The target is a DeoR/GlpR family DNA-binding transcription regulator from Bacillaceae.

Target sequence: MWVDILFTSAYAFNLKDGLTDFSYYEVELKRKMVSVSNKIIALLDHSKMDKSSIATFAKTEEIDLLITDKEPTTEIIQYFHDEGKNLEIAK

Starting nanobody (VHH) sequence, numbered sequentially: EVQLVESGGGLVQAGGSLRLFCAASGFNISDDDMAWLRQAPGKRREWVALITKRGRTAYADSVKDRFTISRDNAKNTVSLQMNSLKPEDTAIYFCARIPDGQPLLWGQGTQVTVSS

Co-folded model of the target and the binder:
């Protein structure tokens, strides 16, 4: 089964570690869904940025679109711009 | 049983407007982020608009400033106001409840056709 678009949150995100969560069970489930999905949309509020948790379920390069509620750091903005990937601010 | 039913689609001339509606049953939308997606002929489904449970909105660049997503938690509905429609907006439009890391649940969709 292939998934066209997968929306996912995370407990924490940073450019180095990607999308991370606090439970191996959650990480395993999310990792499986990421592996069968065509497009990954990360939904992260600003409180999740520049942090890390127990385990990665999606690498930063696997994210196709980041939607957040506040402008993130210049480094994050630059990454998505340089990779030709979209970043949107929910207002 | 969880269901989403889209309505309001139709044929409209370029430059025109339509309002789509999504009626949810089997759950309260007040607890969920909701989205509109669309699928044009021969293309993969793409995200159009999102509204969070707290009312924040985000839009794909291609529809920004033309489309407005809104929610009515009391009626358990989500709507999409589409202005300044273009032929490239022609698609089946789907309402969706956004799950966390699971496949989307969506309805049957409603056809929007924009003639030049």
């Amino acid at each position: 089964m292939w998934v066209d678009i997968l929306f996912t949150s995370a407990y924490a995100f940073n450019l180095k570690d990607g999308l991370t969560d606090f439970s191996y069970y959650e990480v395993e489930l999310k990792r499986k869904m990421v592996s069968v999905s065509n497009k990954i949309i990360a939904l992260l509020d600003h409180s999740k940025m520049d942090k890390s948790s127990i385990a990665t379920f999606a690498k930063t390069e696997e994210i196709d679109l980041l939607i957040t509620d506040k402008e993130p750091t210049t480094e994050i903005i630059q990454y998505f711009h340089d990779e030709g990937k979209n970043l949107e601010i929910a207002k | 049983e969880v269901q989403l039913v889209e309505s309001g689609g139709g044929l409209v001339q370029a430059g025109g407007s339509l309002r789509l509606f999504c009626a949810a049953s089997g759950f309260n939308i007040s607890d969920d982020d909701m989205a509109w997606l669309r699928q044009a002929p021969g293309k993969r489904r793409e995200w159009v608009a999102l509204i969070t449970k707290r009312g924040r909105t985000a839009y794909a660049d291609s529809v920004k400033d033309r489309f407005t997503i809104s929610r009515d938690n009391a009626k358990n509905t989500v709507s999409l106001q589409m202005n300044s429609l273009k032929p490239e907006d022609t698609a089946i439009y789907f309402c969706a409840r956004i799950p966390d890391g699971q496949p989307l649940l969506w309805g049957q969709g409603t056809q929007v056709t924009v003639s030049s």

None of these binders was made or assayed, so every structure and binding effect is a prediction.

The first design made two swaps in the starting nanobody, T57N in CDR2 and I98F in CDR3. Thr57 had formed a backbone-to-backbone hydrogen bond with target Lys91, and Ile98 had rested against target Phe7. The pair was predicted to bind far worse than the parent, meaning the best design so far, and no reliable pose emerged. A rigid ring may have crowded target Phe7, but either swap could have been responsible.

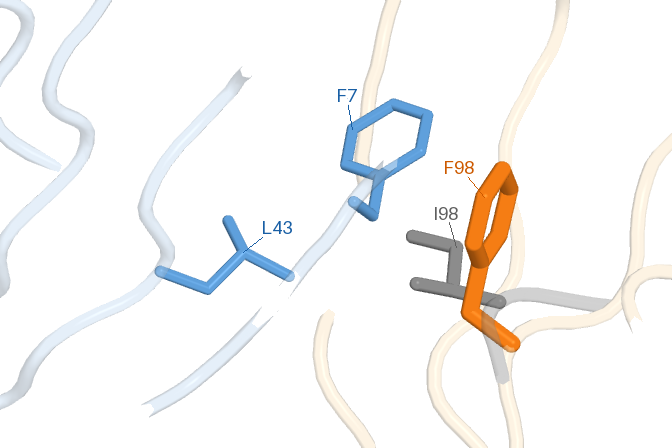
I98F near target Phe7 and Leu43, overlaid on the parent's pose, with the old side chain gray, the new one orange and target residues blue. Throughout, dashed lines are the polar contacts of just the one model drawn; the text goes by what most predictions agree on, which may be fewer bonds.

The next design, also built on the starting sequence, carried K53T, at a CDR2 lysine with no consistent target contact. It underperformed badly in silico and could not be placed with confidence. The contacts did not explain this loss.

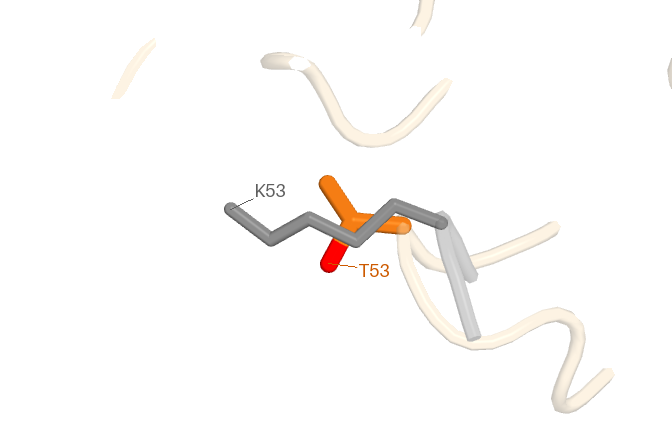
K53T, with no target residue close enough to be drawn.

R56W and A58F put two aromatic side chains into CDR2. Arg56 had lain against target Asp69, Ala90 and Lys91 and hydrogen-bonded to the Ala90 backbone, while binder Ala58 had also touched that alanine. The combination was computed to be strongly unfavorable, leaving the binding mode uncertain. The rings may have been too bulky to fit together against the target's C-terminal end.

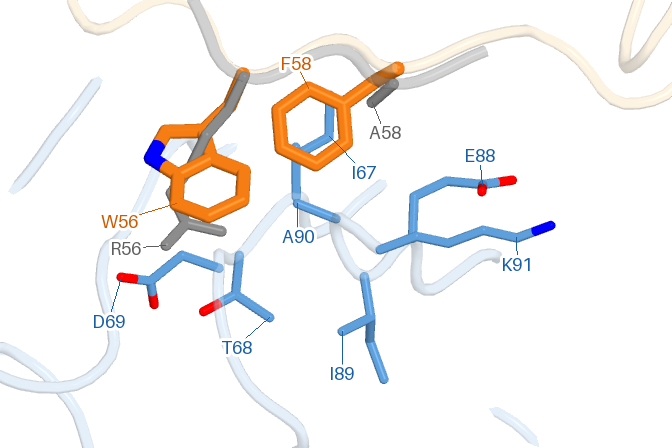
R56W and A58F near target Ile67, Asp69, Ala90 and Lys91.

L104N replaced a CDR3 leucine that had leaned on target Phe7 with a polar residue of similar size. Predicted binding was about the same, and the parent was kept. Asn104 still touched Phe7 and added a hydrogen bond to its backbone. Elsewhere, binder Arg45 gained a salt bridge to target Asp4, while binder Asp100 and Gly101 lost hydrogen bonds to the target backbone. Such gains and losses may have canceled out.

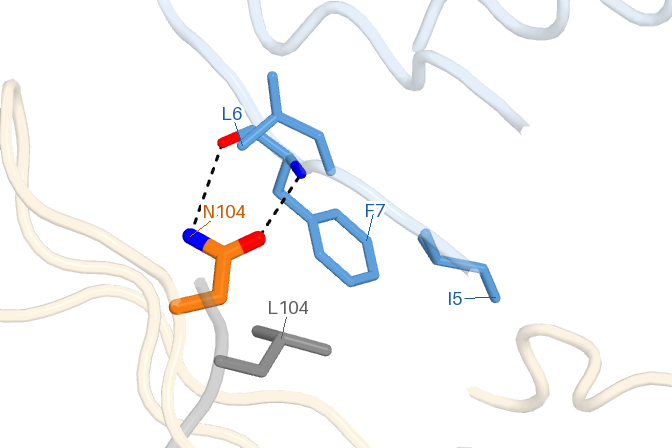
L104N beside target Ile5, Leu6 and Phe7.

I98Q exchanged the binder's isoleucine against target Phe7 for glutamine. This single swap was predicted to weaken binding greatly, and it yielded no trustworthy complex. A flexible, polar amide was probably a poor substitute for a branched hydrocarbon beside that ring, since burying an amide is costly unless it finds hydrogen-bond partners.

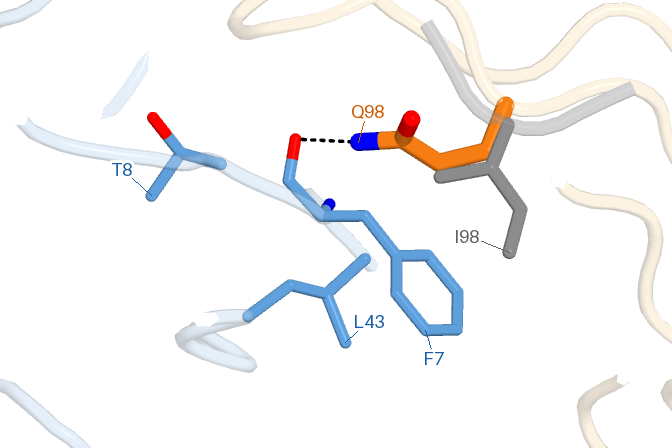
I98Q with target Phe7, Thr8 and Leu43.

G101M added a side chain to a CDR3 glycine whose backbone had hydrogen-bonded to that of target Phe7. The design underperformed the parent by a wide margin in silico. Yet Met101 kept the bond and added contacts with target Leu6, Thr8 and Lys30, so the contacts alone did not account for the result. Accommodating the side chain may have strained the loop, a reminder that touching more of the target need not help.

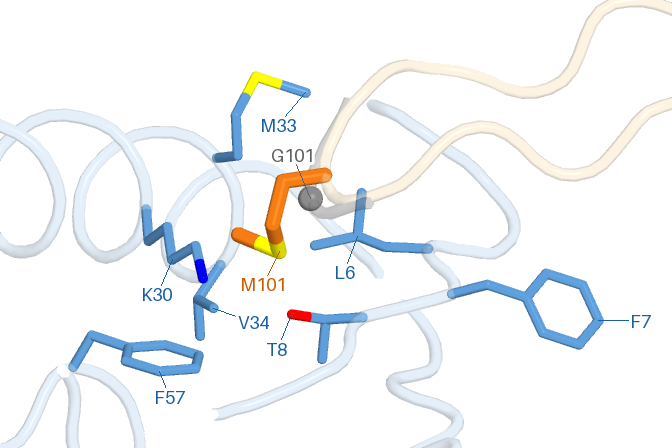
G101M among target Leu6, Phe7, Thr8, Lys30 and Met33.

G101R put a long, positively charged side chain on the same backbone partner of target Phe7. Binding was predicted to be much worse, with no dependable pose. Arginine may have shared methionine's problem of size, and its charge may also have been repelled by target Lys30.

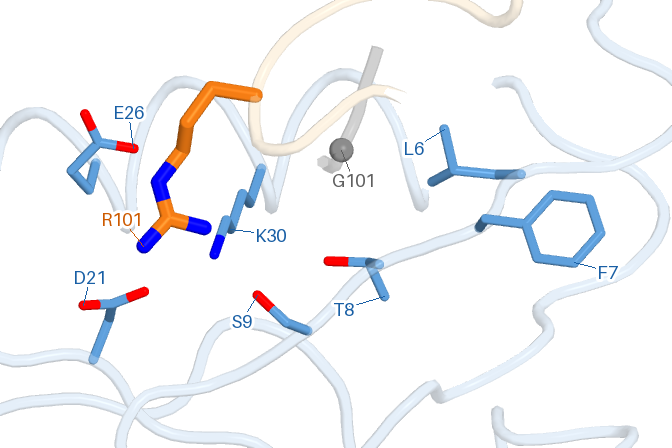
G101R overlaid on the parent's pose, near target Phe7, Glu26 and Lys30.

R56V and T57R changed neighbors in CDR2, the arginine that had reached target Asp69, Ala90 and Lys91 and the threonine paired with the Lys91 backbone. Together they were computed to be unfavorable. Arg57 preserved the backbone pairing and Val56 still touched Ala90 and Lys91, but the Asp69 contact and the hydrogen bond to Ala90 were gone. Valine's short reach was a plausible cause, although this design did not isolate it.

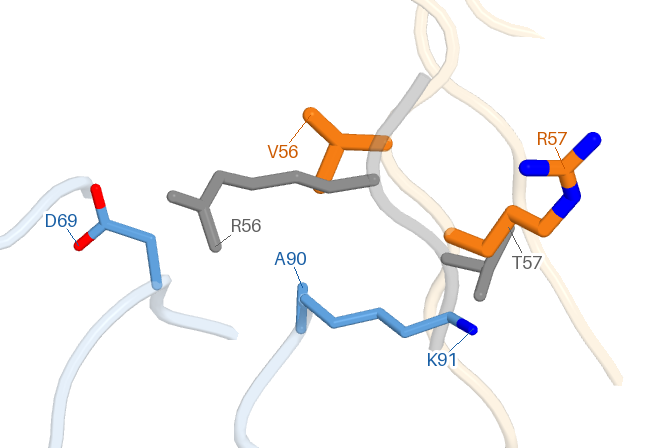
R56V and T57R beside target Asp69, Ala90 and Lys91.

R56K kept a long, positive side chain where arginine had met target Asp69, Ala90 and Lys91. The swap was computed to be roughly neutral and was not carried forward. Lys56 retained only the contacts with Ala90 and Lys91, which suggested that arginine's hydrogen bond and direct Asp69 contact were dispensable when length and charge remained.

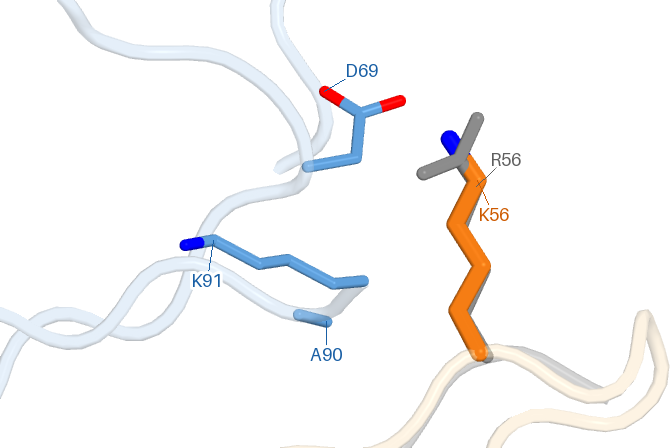
R56K with target Asp69, Ala90 and Lys91.

Y59Q in CDR2 was paired with G101S in CDR3. Tyr59 had only grazed target Glu88, while Gly101 had made the backbone bond to target Phe7. The design was predicted to bind far worse, and its pose was unresolved. After methionine and arginine, it was plausible that even serine was too large at position 101, but losing the tyrosine could also have mattered.

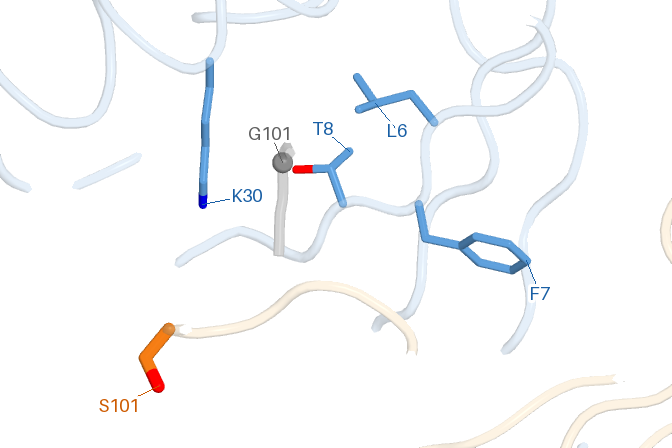
G101S overlaid on the parent's pose, near target Leu6, Phe7, Thr8 and Lys30.

R56T placed a short, uncharged residue where arginine had contacted target Asp69, Ala90 and Lys91. This design was predicted to bind worse. Thr56 touched target Ala90 and Lys91 just as lysine had, so the contacts did not distinguish the two. The difference may have come from length, or from positive charge near target Asp69, since electrostatic attraction does not require direct contact.

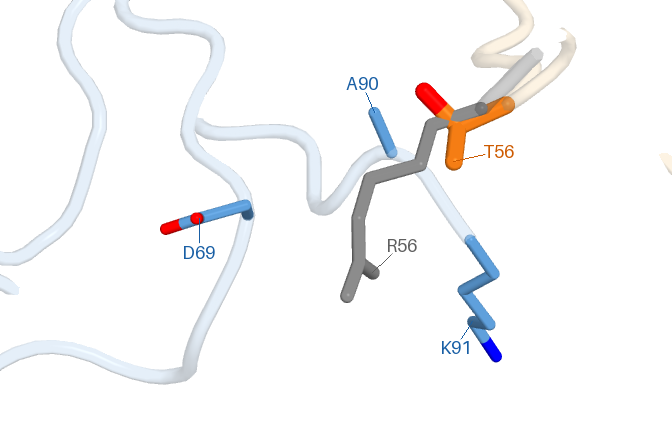
R56T next to target Asp69, Ala90 and Lys91.

A58N enlarged the CDR2 alanine that had sat against target Ala90. It was predicted to weaken binding sharply, and the nanobody's placement became uncertain. The site probably had room for a methyl group and little more, a reading that also fitted the earlier design containing A58F.

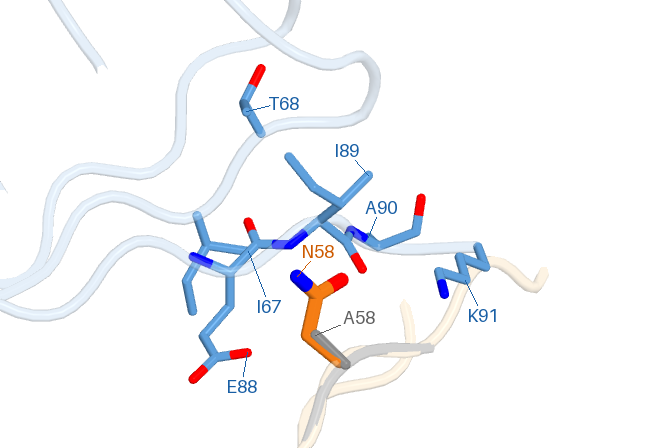
A58N overlaid on the parent's pose, near target Ile67, Glu88, Ile89 and Ala90.

D100E lengthened an acidic CDR3 side chain by one methylene. Asp100 had hydrogen-bonded to target Thr8 and Ser9, including the Ser9 backbone, and formed a salt bridge with target Lys30. The swap was computed to be highly unfavorable and gave no convincing complex. Because the charge was unchanged, geometry was the likely problem: hydrogen bonds depend on distance and angle, and glutamate may have overshot the spot where all three partners could be reached.

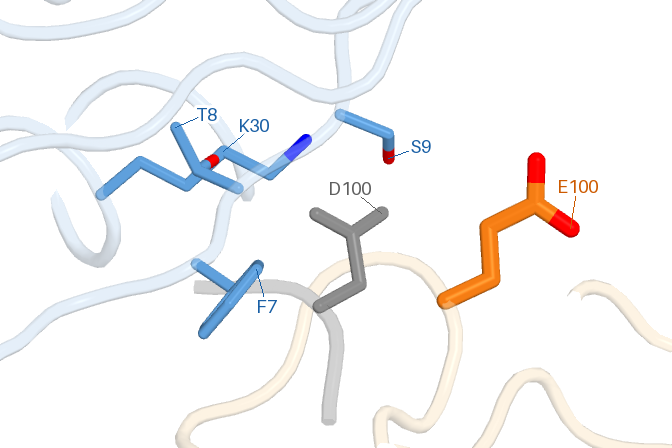
D100E with target Phe7, Thr8, Ser9 and Lys30.

G101V introduced a branched hydrophobic residue at the glycine paired with the backbone of target Phe7. In silico it underperformed severely, without a well-defined binding mode. Every replacement for Gly101 had now appeared in a much poorer design, whatever its chemistry. That pattern suggested a need for glycine's small size or its unusual backbone freedom.

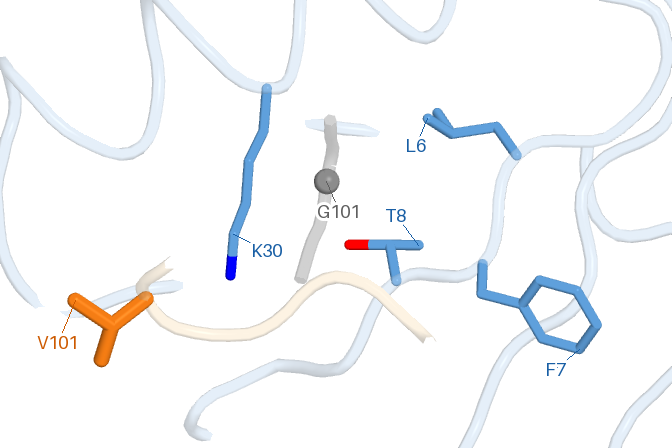
G101V overlaid on the parent's pose, beside target Leu6, Phe7, Thr8 and Lys30.

A58D and P103S made two binder positions more polar. Ala58 had touched target Ala90, and Pro103 in CDR3 had nestled against target Met1, Val3 and Met33. Predicted binding fell steeply, and no pose could be trusted. Aspartate may have been crowded or repelled by nearby target acids, while serine may have sacrificed proline's rigidity and hydrophobic contact. The two effects could not be separated.

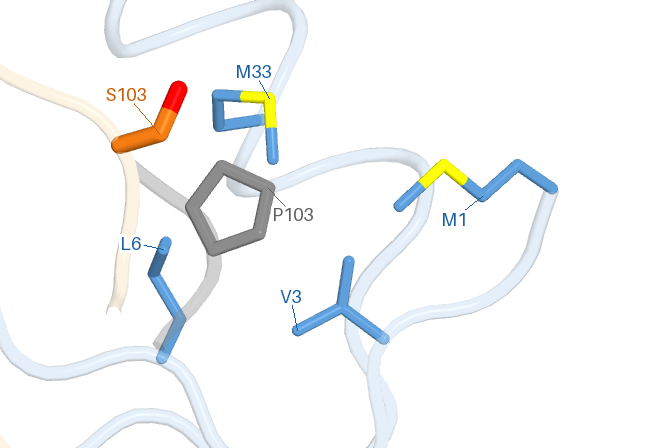
P103S overlaid on the parent's pose, near target Met1, Val3, Leu6 and Met33.

Q102R changed a CDR3 glutamine that had only brushed target Leu6, Phe7 and Met33. This design outperformed the starting sequence in silico and became the parent. Arg102 formed a salt bridge with target Glu26 and lay against target Leu29, both on a helix. Binder Leu50 also gained contact with target Ile67, although Asp100 lost a hydrogen bond to target Ser9 and Pro103 no longer touched target Val3. Arginine probably helped by turning an underused position into one with both a charged partner and a nonpolar surface for its long stem.

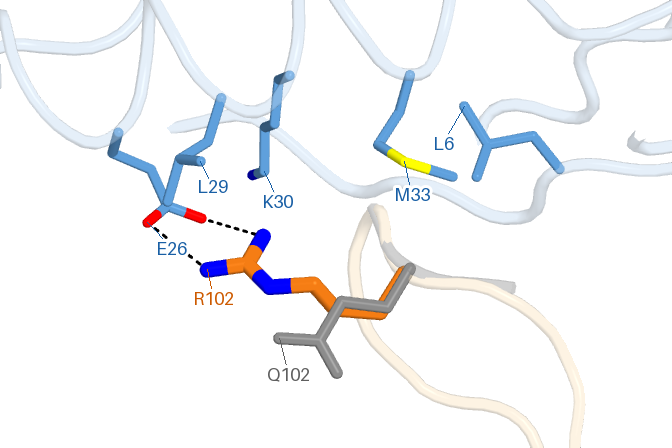
Q102R with target Leu6, Glu26, Leu29, Lys30 and Met33.

With Arg102 carried forward, the next design added R56N and L104F. Arg56 had still met target Asp69, Ala90 and Lys91, and Leu104 had rested on target Phe7. The pair was predicted to bind much worse than the new parent, and its orientation on the target was uncertain. Asparagine lacked the length and charge that seemed useful at position 56, and phenylalanine may have crowded Phe7, but neither swap was tried alone.

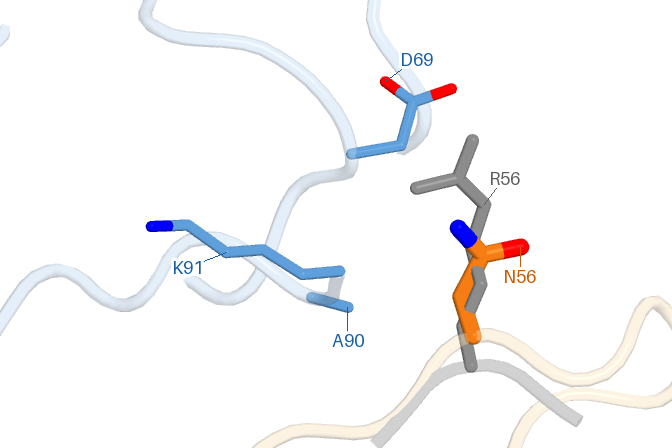
R56N beside target Asp69, Ala90 and Lys91.

D33N removed a charge from a CDR1 residue in marginal contact with target Leu43, and P103I replaced the proline lying against target Met33. Together they were computed to be strongly unfavorable. Asn33 stayed at the fringe of Leu43, whereas Ile103 touched target Phe7 instead of Met33. Binder Gly101 and Arg102 gained backbone bonds to target Thr8 and Phe7, respectively, while Asp100 lost its hydrogen bonds to target Thr8 and the Ser9 backbone. Removing proline may have let CDR3 shift at Asp100's expense, though a contribution from D33N could not be excluded.

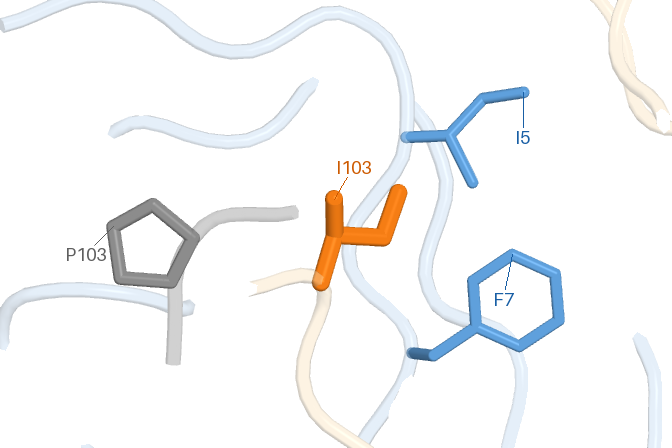
P103I near target Ile5 and Phe7, with the parent overlaid on the new pose.

N28T changed a CDR1 asparagine with no persistent target contact, and L104I exchanged the leucine against target Phe7 for its isomer. The combination was predicted to strengthen binding, and both swaps were kept. Thr28 likewise made no lasting contact and Ile104 still touched Phe7, so the contacts offered no explanation. Isoleucine's branching closer to the backbone may have improved the fit, or threonine may have influenced the shape of CDR1.

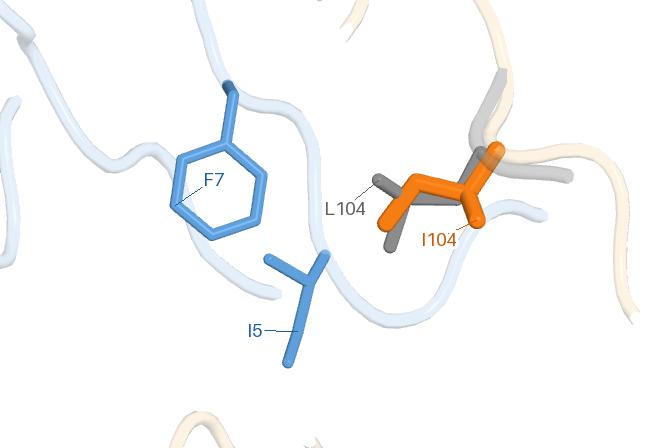
L104I beside target Ile5 and Phe7.

That design, carrying N28T, Q102R and L104I, was the best overall. It was predicted to bind far better than the starting nanobody, with a confidently modeled interface.

Final sequence: EVQLVESGGGLVQAGGSLRLFCAASGFTISDDDMAWLRQAPGKRREWVALITKRGRTAYADSVKDRFTISRDNAKNTVSLQMNSLKPEDTAIYFCARIPDGRPILWGQGTQVTVSS

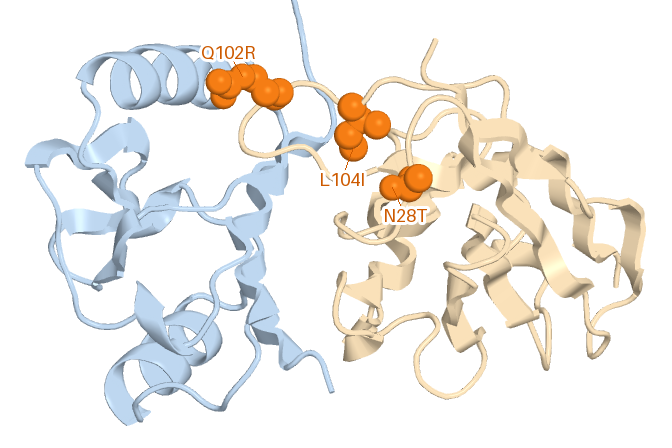
The final complex, with the target pale blue, the binder pale orange and the side chains changed by N28T, Q102R and L104I as orange spheres.

The predictions favored a binder that surrounded target Phe7 with nonpolar side chains: framework Trp47, Ile98 and a medium-sized residue at 104, where the best design had isoleucine and asparagine was tolerated. Elsewhere in CDR3, they favored aspartate at 100 for target Thr8, Ser9 and Lys30, glycine at 101 against the Phe7 backbone, arginine at 102 for target Glu26 and Leu29, and probably proline at 103. In CDR2, the preference was for a long, positive residue at 56 and a small alanine at 58, flanking the backbone bond from position 57 to target Lys91. Framework Arg44 and Lys64 supplied salt bridges to target Asp4 and Glu88, though, like Trp47, they were never varied.

The predictions argued against adding a side chain at binder position 101, lengthening Asp100, putting a polar amide at 98, enlarging Ala58 or using a short, neutral residue at 56. They also favored keeping Lys53, even though it had no consistent partner on the target.